Engineer: The target is a copper-binding protein from Parvibaculum. The site mixes greasy side chains with exposed backbone and acidic groups, so how does a minibinder cover the first without stranding the rest?
Target: MKMRFAALLTASLALATSSAFASDMDDGHNHAAAYGEPGDAKKADRTVTIEATEIAFNVKELTFRKGETVRFVFVNKGEQPHEFMIADAAELADHRQMMQQMAGMSMESMGHKSPNAISTEPGETKELVWTFTNAGEFQFACNYPGHAEVGMEGKIVVK
Starting binder: QPSFSRYEQSILRLFERLARQSRRNGSDLSAQLRRLLRYVNRQGSNREFKRIFRRLFREFLRDQ

The two are predicted to dock like this:
């Protein structure tokens, strides 16, 4: 089953560019996303550690340069599963609504892959390598039901 | 008690975690708890869950 959420996730950002995502999607939505694309760890310019403690990230705003490749190390120090997803505001909102409608089912249970997201169980550490290809304002969030709404989110500024 | 959906159970677990955090701080109802109550109130379809959640929230305040 192909991951179809990528087309849904990109439609909210630039409706004119969503048609560019309709081509061949080997890993889902890695084409033309405004907030970037998967990066090469060997070319990472910076490593950033993101910690989840209870229902909060340890940071609220991050600033990067256009073209920067960042190795995110996501550490779940809380007692619940948490997600670290990078996108624009509209895609994050659509993703949260999808998870709410699916009763909080795991992404694996729904057959979804999200190259722009990592999920962790309590005590886990996982990495996401991302290249920010365009300047703009983007976000990160945990999309488990209610978490972003109570403040588990942050801003990404790419200059 | 009625059987709650997986979604509703996840919201109750979130409430439990935020309430425990608020008790450890020993002060105000946290901004996160207020945001959660607002979020639950905006849900349009499960009136019984909302009534039960609001009751739990009031009981938490009373037990502070």
């Amino acid at each position: 089953m192909k991951m179809r959420f990528a087309a849904l996730l990109t439609a909210s950002l630039a409706l004119a560019t969503s048609s560019a995502f309709a081509s061949d999607m080997d890993d889902g939505h890695n084409h033309a996303a405004a907030y970037g694309e998967p990066g090469d760890a060997k070319k990472a310019d910076r490593t950033v550690t993101i910690e989840a403690t209870e229902i909060a990230f340890n940071v609220k705003e991050l600033t990067f340069r256009k073209g920067e490749t960042v190795r995110f190390v996501f550490v779940n120090k809380g007692e619940q599963p948490h997600e670290f997803m990078i996108a624009d505001a509209a895609e994050l909102a659509d993703h949260r609504q999808m998870m709410q409608q699916m009763a909080g089912m795991s992404m694996e249970s729904m057959g979804h892959k999200s190259p722009n997201a990592i999920s962790t169980e309590p005590g886990e550490t996982k990495e996401l390598v991302w290249t920010f290809t365009n300047a703009g304002e983007f976000q990160f969030a945990c999309n488990y039901p209610g978490h972003a709404e109570v403040g588990m989110e942050g801003k990404i500024v790419v200059k | 008690q009625p059987s709650f959906s997986r979604y509703e159970q996840s919201i109750l677990r979130l409430f439990e975690r935020l309430a425990r955090q608020s008790r450890r701080n020993g002060s105000d109802l946290s901004a996160q708890l207020r945001r959660l109550l607002r979020y639950v109130n905006r849900q349009g379809s499960n009136r019984e869950f909302k009534r039960i959640f609001r009751r739990l929230f009031r009981e938490f305040l009373r037990d502070q």

Analyst: Every structure and outcome here is computed, not measured. The binder starts with two of its three helices on the site. On helix 1, Y7 lies against target Q100 and P145, and L14 against target I55, G146 and H147. On helix 2, Q32 hydrogen-bonds to the target's I55 backbone, while L36 covers target V150.

Engineer: Are the binder swaps Y7F, I11E, L18W and R24S together likely to hurt the interaction?

Analyst: Yes, predicted binding falls sharply, and no reliable pose emerges. Binder Y7 and I11 originally meet target P145, L18 meets I55, and R24 grazes E54. Putting a charge beside proline or a bulky indole beside isoleucine could be costly, but the swaps can't be separated. The starting design stays.

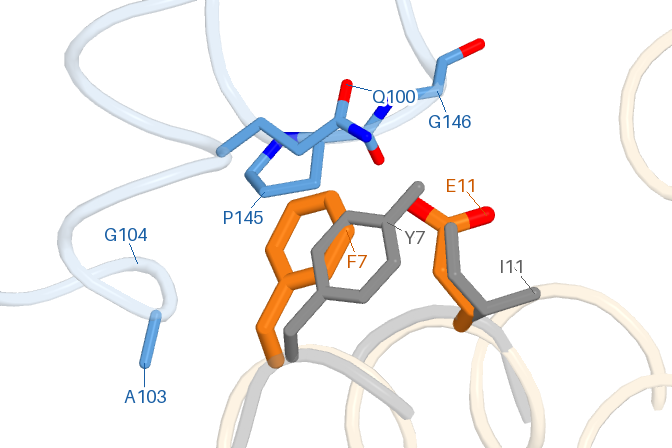
Y7F and I11E overlaid on the earlier pose near target Q100 and P145, with old side chains gray, new ones orange and target residues blue. These views use one predicted model apiece and draw its polar contacts as dashes; the description keeps to bonds found in a majority of the models.

Engineer: Say we put D28R and R35K into the binder. Gain, loss or no real change?

Analyst: A predicted gain, making this variant the current lead. Loop position 28 has no stable target contact either way. On helix 2, K35 still rests on target V150 but lacks the arginine's hydrogen bond to its backbone. That bond seems dispensable, though the contacts don't explain the improvement.

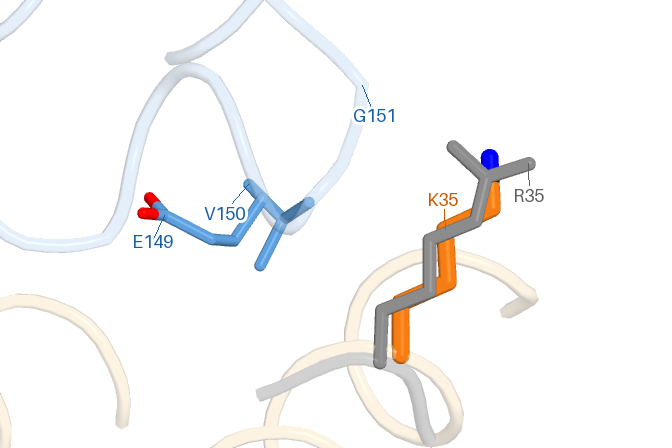
R35K beside target E149, V150 and G151.

Engineer: Is binding lost with R17F, Y39W and S45P?

Analyst: No, it is predicted to improve, and all three carry forward. On helix 1, position 17 trades a salt bridge to target E79 for packing against E54 and I55. W39 keeps the tyrosine's contacts with target G146 and E149 and adds P145, while loop residue P45 brushes Q100. The pose moves, and binder R6, I11 and L18 lose their packing. Broader aromatic coverage may outweigh those losses, but no swap earns the credit alone.

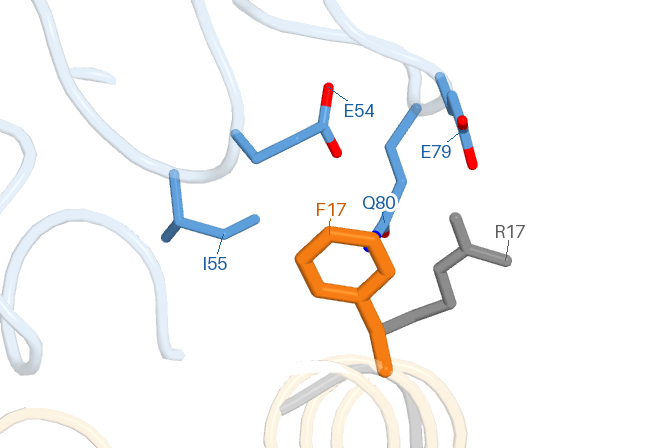
R17F near target E54, I55, E79 and Q80, with the old binder overlaid on the new pose.

Engineer: Claim: the variant with R6M and Y7D binds better than the current lead. Agree or disagree?

Analyst: Disagree; it is predicted to be far worse, with no dependable pose. Binder R6 only skims the target, whereas Y7 lies against target M99, Q100, A103 and P145. A short, charged aspartate is the likelier culprit, since it can't cover that largely nonpolar patch.

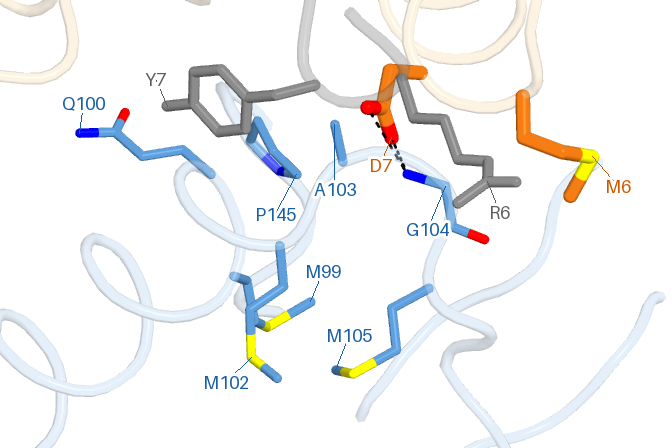
Y7D and R6M near target M99, Q100, A103 and P145.

Engineer: Would R13D, W39F and E59Q be a gain or a loss?

Analyst: Neither, by prediction, so the current lead stays. In a shifted pose, F39 keeps target G146 and E149 but lets go of P145. Binder D13 now grazes target Q80, and position 59 on helix 3 remains out of contact. A smaller aromatic ring seems tolerable at 39, at least in this company.

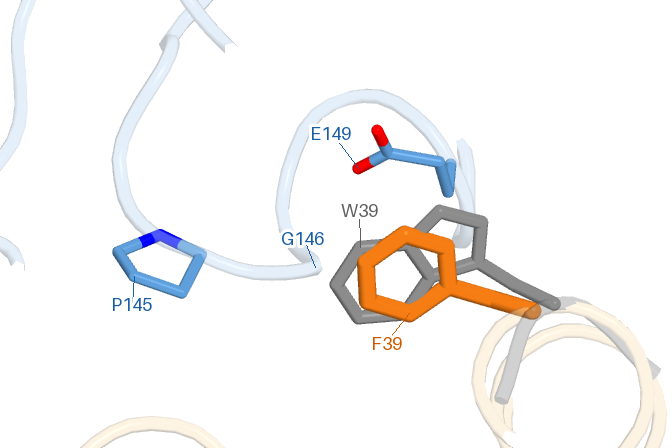
W39F beside target P145, G146 and E149.

Engineer: Say what Y7L, L36F, P45N and D63E do to the interaction.

Analyst: They loosen it greatly in the prediction. L7 touches target A103 and M107, giving up M99, Q100 and P145, and binder S10 also leaves P145 as the pose shifts. F36 still meets target V150, while positions 45 and 63 lose faint contacts. Being greasy may not be enough at position 7, though the other swaps could contribute.

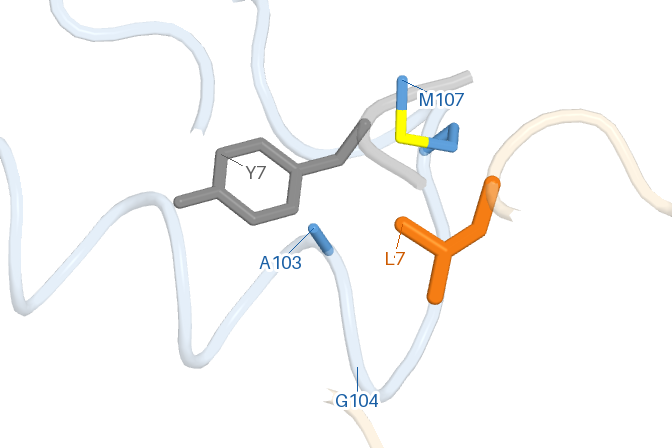
Y7L near target A103, G104 and M107, with the old binder overlaid on the new pose.

Engineer: Are S5T, R6A, R24K and A31S likely to hurt the interaction?

Analyst: No, they are predicted to help, and this variant becomes the current lead. Just before helix 1, T5 settles against target A103, which serine only brushed. A6 grazes just M105, where arginine skimmed several target residues. Binder positions 24 and 31 make no lasting contact. Threonine's extra methyl plausibly suits the small alanine surface, but the pose also shifts, so the cause is uncertain.

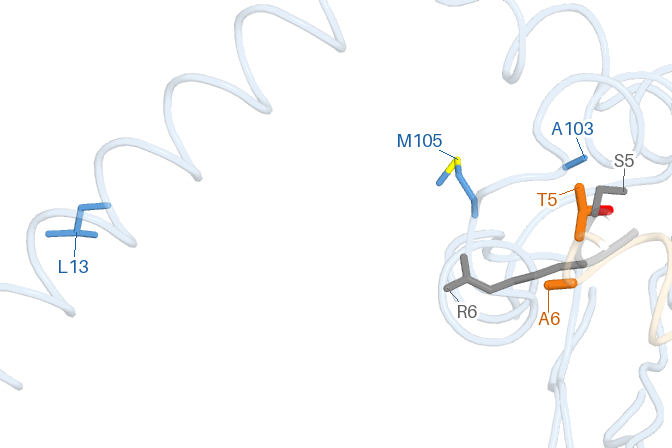
R6A and S5T near target L13, A103 and M105.

Engineer: Say we introduce S22A and G44A. Gain, loss or no real change?

Analyst: A predicted loss. Position 22 is out of contact, but in the loop after helix 2, alanine forfeits G44's backbone hydrogen bond with target Q100. Binder R20 also loses its salt bridge to target E79, and W39 leaves P145 and G146. Glycine may permit a backbone turn that other residues resist.

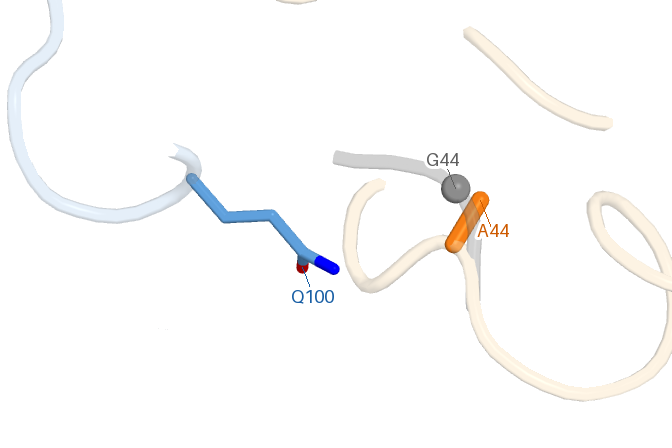
G44A beside target Q100.

Engineer: Is binding lost with A6P, Y7W, L14F and L36F?

Analyst: Yes, predicted binding declines steeply. The larger rings do find new target partners: F14 adds V150, F36 adds G146, and W7 adds A103 and G104 while dropping M99. But P6 loses its light touch on target M105, binder T5 and S10 lose their packing, and Q43 loses its backbone hydrogen bond with target Q100. The added bulk may disturb the fit, or proline may alter the start of helix 1.

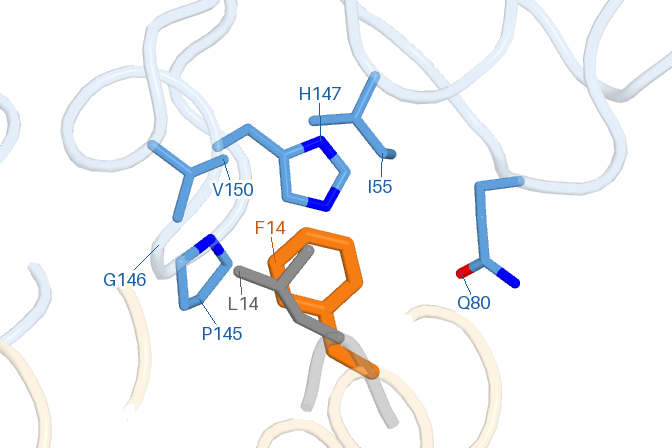
L14F among target I55, G146, H147 and V150.

Engineer: Claim: Q21R, Q43D, P45S and I52R improve on the current lead. Agree or disagree?

Analyst: Disagree; predicted binding is weaker. On helix 1, R21 turns a faint touch on target E54 into packing and a hydrogen bond to its backbone. However, D43 and S45 both leave target Q100, R20's salt bridge breaks, and W39 slips off target P145 and G146. Binder position 52 touches the target in neither form. The new bond apparently can't offset the losses.

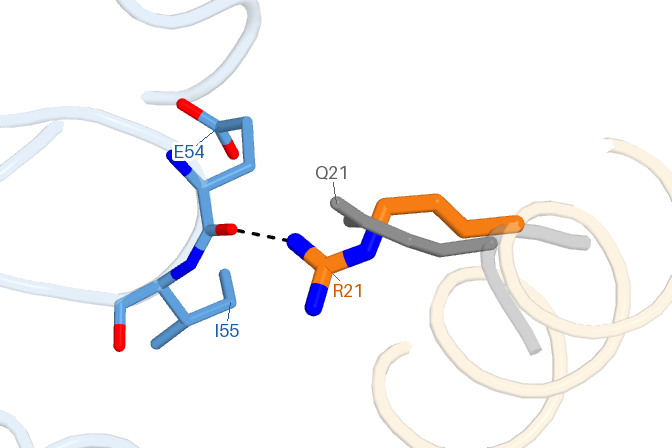
Q21R beside target E54 and I55.

Engineer: Would S3I, I11L and Q21R be a gain or a loss?

Analyst: A loss, as modelled. R21 again bonds to the target's E54 backbone, L11 sits more fully on target P145, and P45 settles on Q100, while position 3 stays clear. Yet binder W39 loses P145 and G146. Leucine may compete with tryptophan for that surface, although W39 also slips in variants that keep I11.

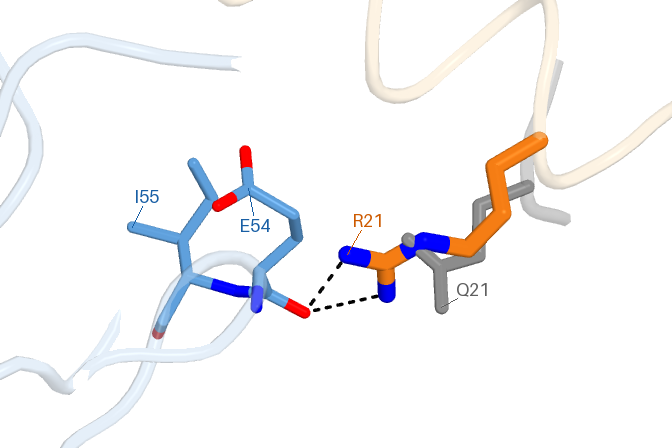
Q21R near target E54 and I55.

Engineer: Say what F49L and R58E do to the interaction.

Analyst: They weaken it severely in the prediction. Both are on helix 3, and neither holds a target contact before or after. Still, binder W39 loses target P145, and Q43 loses its bond with target Q100. The effect looks indirect: a smaller hydrophobic side chain or a reversed charge may unsettle the bundle that supports the binding helices.

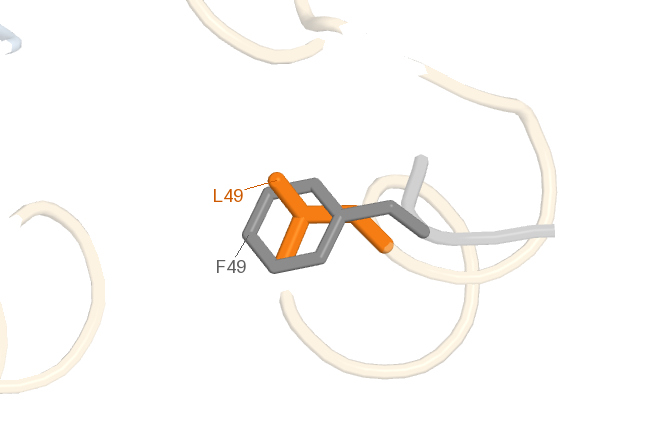
F49L, with no target residue near enough to be drawn.

Engineer: Are S10V, R20T and W39R likely to hurt the interaction?

Analyst: Yes, the predicted damage is large. V10 keeps serine's contact with target P145, but T20 gives up the salt bridge to E79, and R39 retains only E149. The pose shifts, costing binder T5, Y7 and Q43 contacts too. Arginine might seem a natural partner for glutamate, but it probably makes a poor substitute for a ring over the target's P145 and G146.

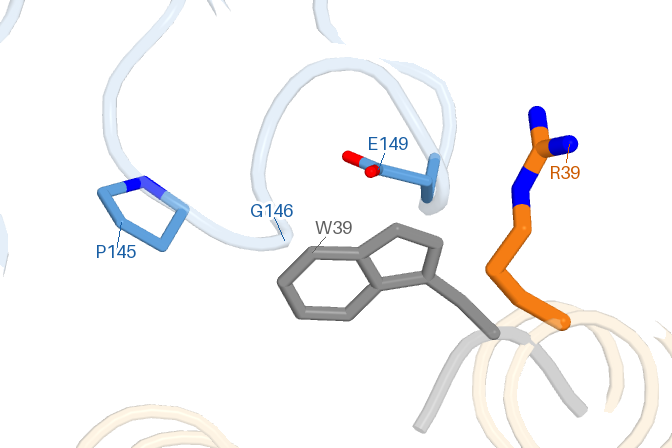
W39R beside target P145, G146 and E149.

Engineer: Say we make I11L and Q43E. Gain, loss or no real change?

Analyst: A predicted loss. L11 again rests on target P145, while E43 merely grazes Q100 and lacks the backbone hydrogen bond. In the shifted pose, binder T5 leaves target A103, and W39 leaves P145 and G146. Both acids tried at 43 lose that bond, perhaps by repositioning the end of helix 2, but neither comes alone.

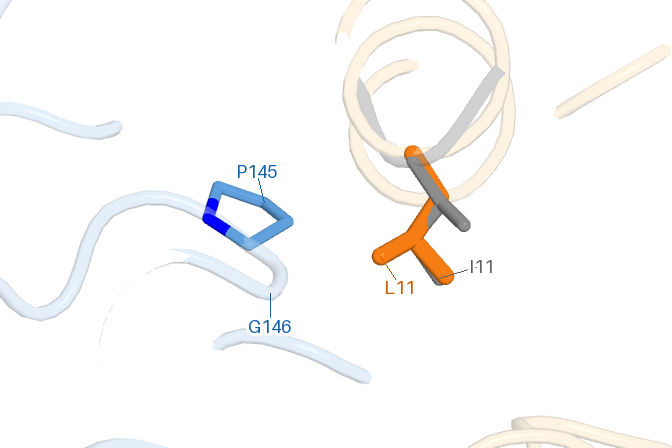
I11L near target P145 and G146, with the old binder overlaid on the new pose.

Engineer: Is binding lost with Q21R, K35R, W39Y and G44A?

Analyst: Yes, predicted binding drops a long way. R21 bonds to the target's E54 backbone, and R35 stays on V150 without recovering its original hydrogen bond. Y39 misses target P145, and A44 loses Q100. Binder Y7 also leaves target M99, and R20 leaves E79. Since F39 misses P145 in a variant that holds steady, ring size alone is an unlikely explanation.

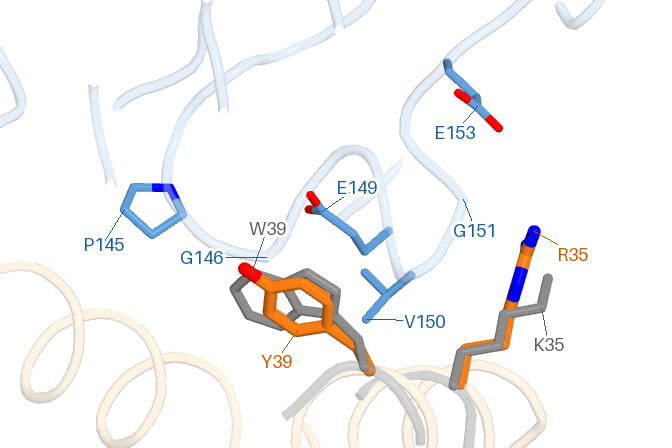
W39Y and K35R near target P145, G146, E149 and V150.

Engineer: Claim: Y7D, Q32N, K35I and G44P make a better binder than the current lead. Agree or disagree?

Analyst: Disagree; the prediction is far worse and offers no trustworthy pose. Every swap alters a contact residue: Y7 on the target's M99 patch, Q32 on I55 and V150, K35 on V150, and G44 on Q100. Aspartate at 7 is again suspect, but asparagine may be too short for Q32's hydrogen bond, and proline restricts the loop.

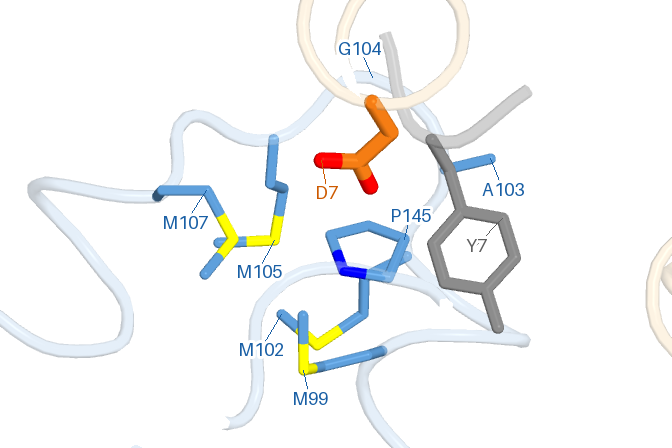
Y7D near target M99, A103 and P145.

Engineer: Would I11L, N25G and S30L be a gain or a loss?

Analyst: A predicted loss. Binder positions 25 and 30 stay off the target. L11 lies on target P145, Q32 gains a hydrogen bond to the V150 backbone, and P45 meets Q100. But R20 loses target E79, and W39 loses P145 and G146, as it does in every L11 variant. That fits competition for the proline without proving it.

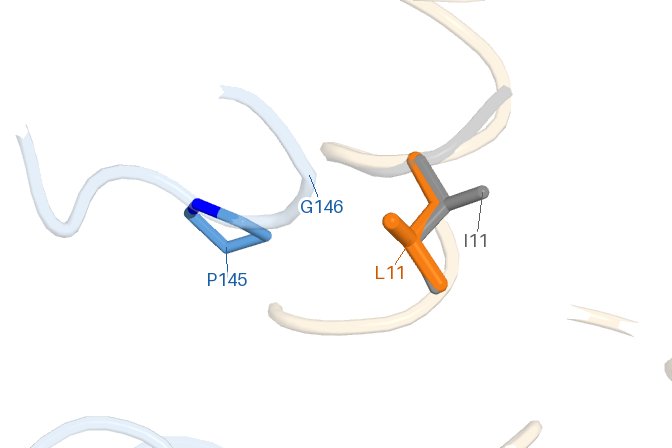
I11L beside target P145 and G146, with the old binder overlaid on the new pose.

Engineer: Which design comes out best overall?

Analyst: The current lead, carrying S5T, R6A, R17F, R24K, D28R, A31S, R35K, Y39W and S45P. It is predicted to bind far better than the start, with a confidently modelled interface.
Final binder: QPSFTAYEQSILRLFEFLARQSRKNGSRLSSQLRKLLRWVNRQGPNREFKRIFRRLFREFLRDQ

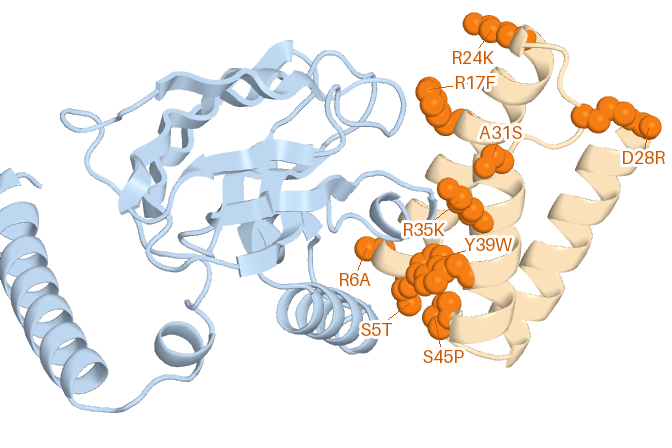
The whole final complex, with the target pale blue, the binder pale orange and side chains that differ from the start as orange spheres.

Engineer: So what does this target want from a binder?

Analyst: The predictions favor well-fitted nonpolar coverage edged with polar contacts, though grouped swaps leave individual preferences tentative. On helix 1, that means tyrosine at 7 against target M99, Q100 and P145, leucine at 14 against I55, G146 and H147, and phenylalanine at 17 against E54 and I55. Small T5 and S10 meet target A103 and P145, while R20 pairs with E79.

On helix 2, they favor Q32 bonding to the target's I55 backbone, K35 and L36 against V150, and an aromatic at 39 over G146 and E149, with tryptophan also reaching P145. Binder Q43 and G44 supply backbone hydrogen bonds to target Q100.

They argue against replacing binder Y7 or G44, placing acids at 43 or arginine at 39, enlarging 14 and 36 together, and treating helix 3 as free to change. They also disfavor variants with L11 or R21, whose new contacts come with losses elsewhere.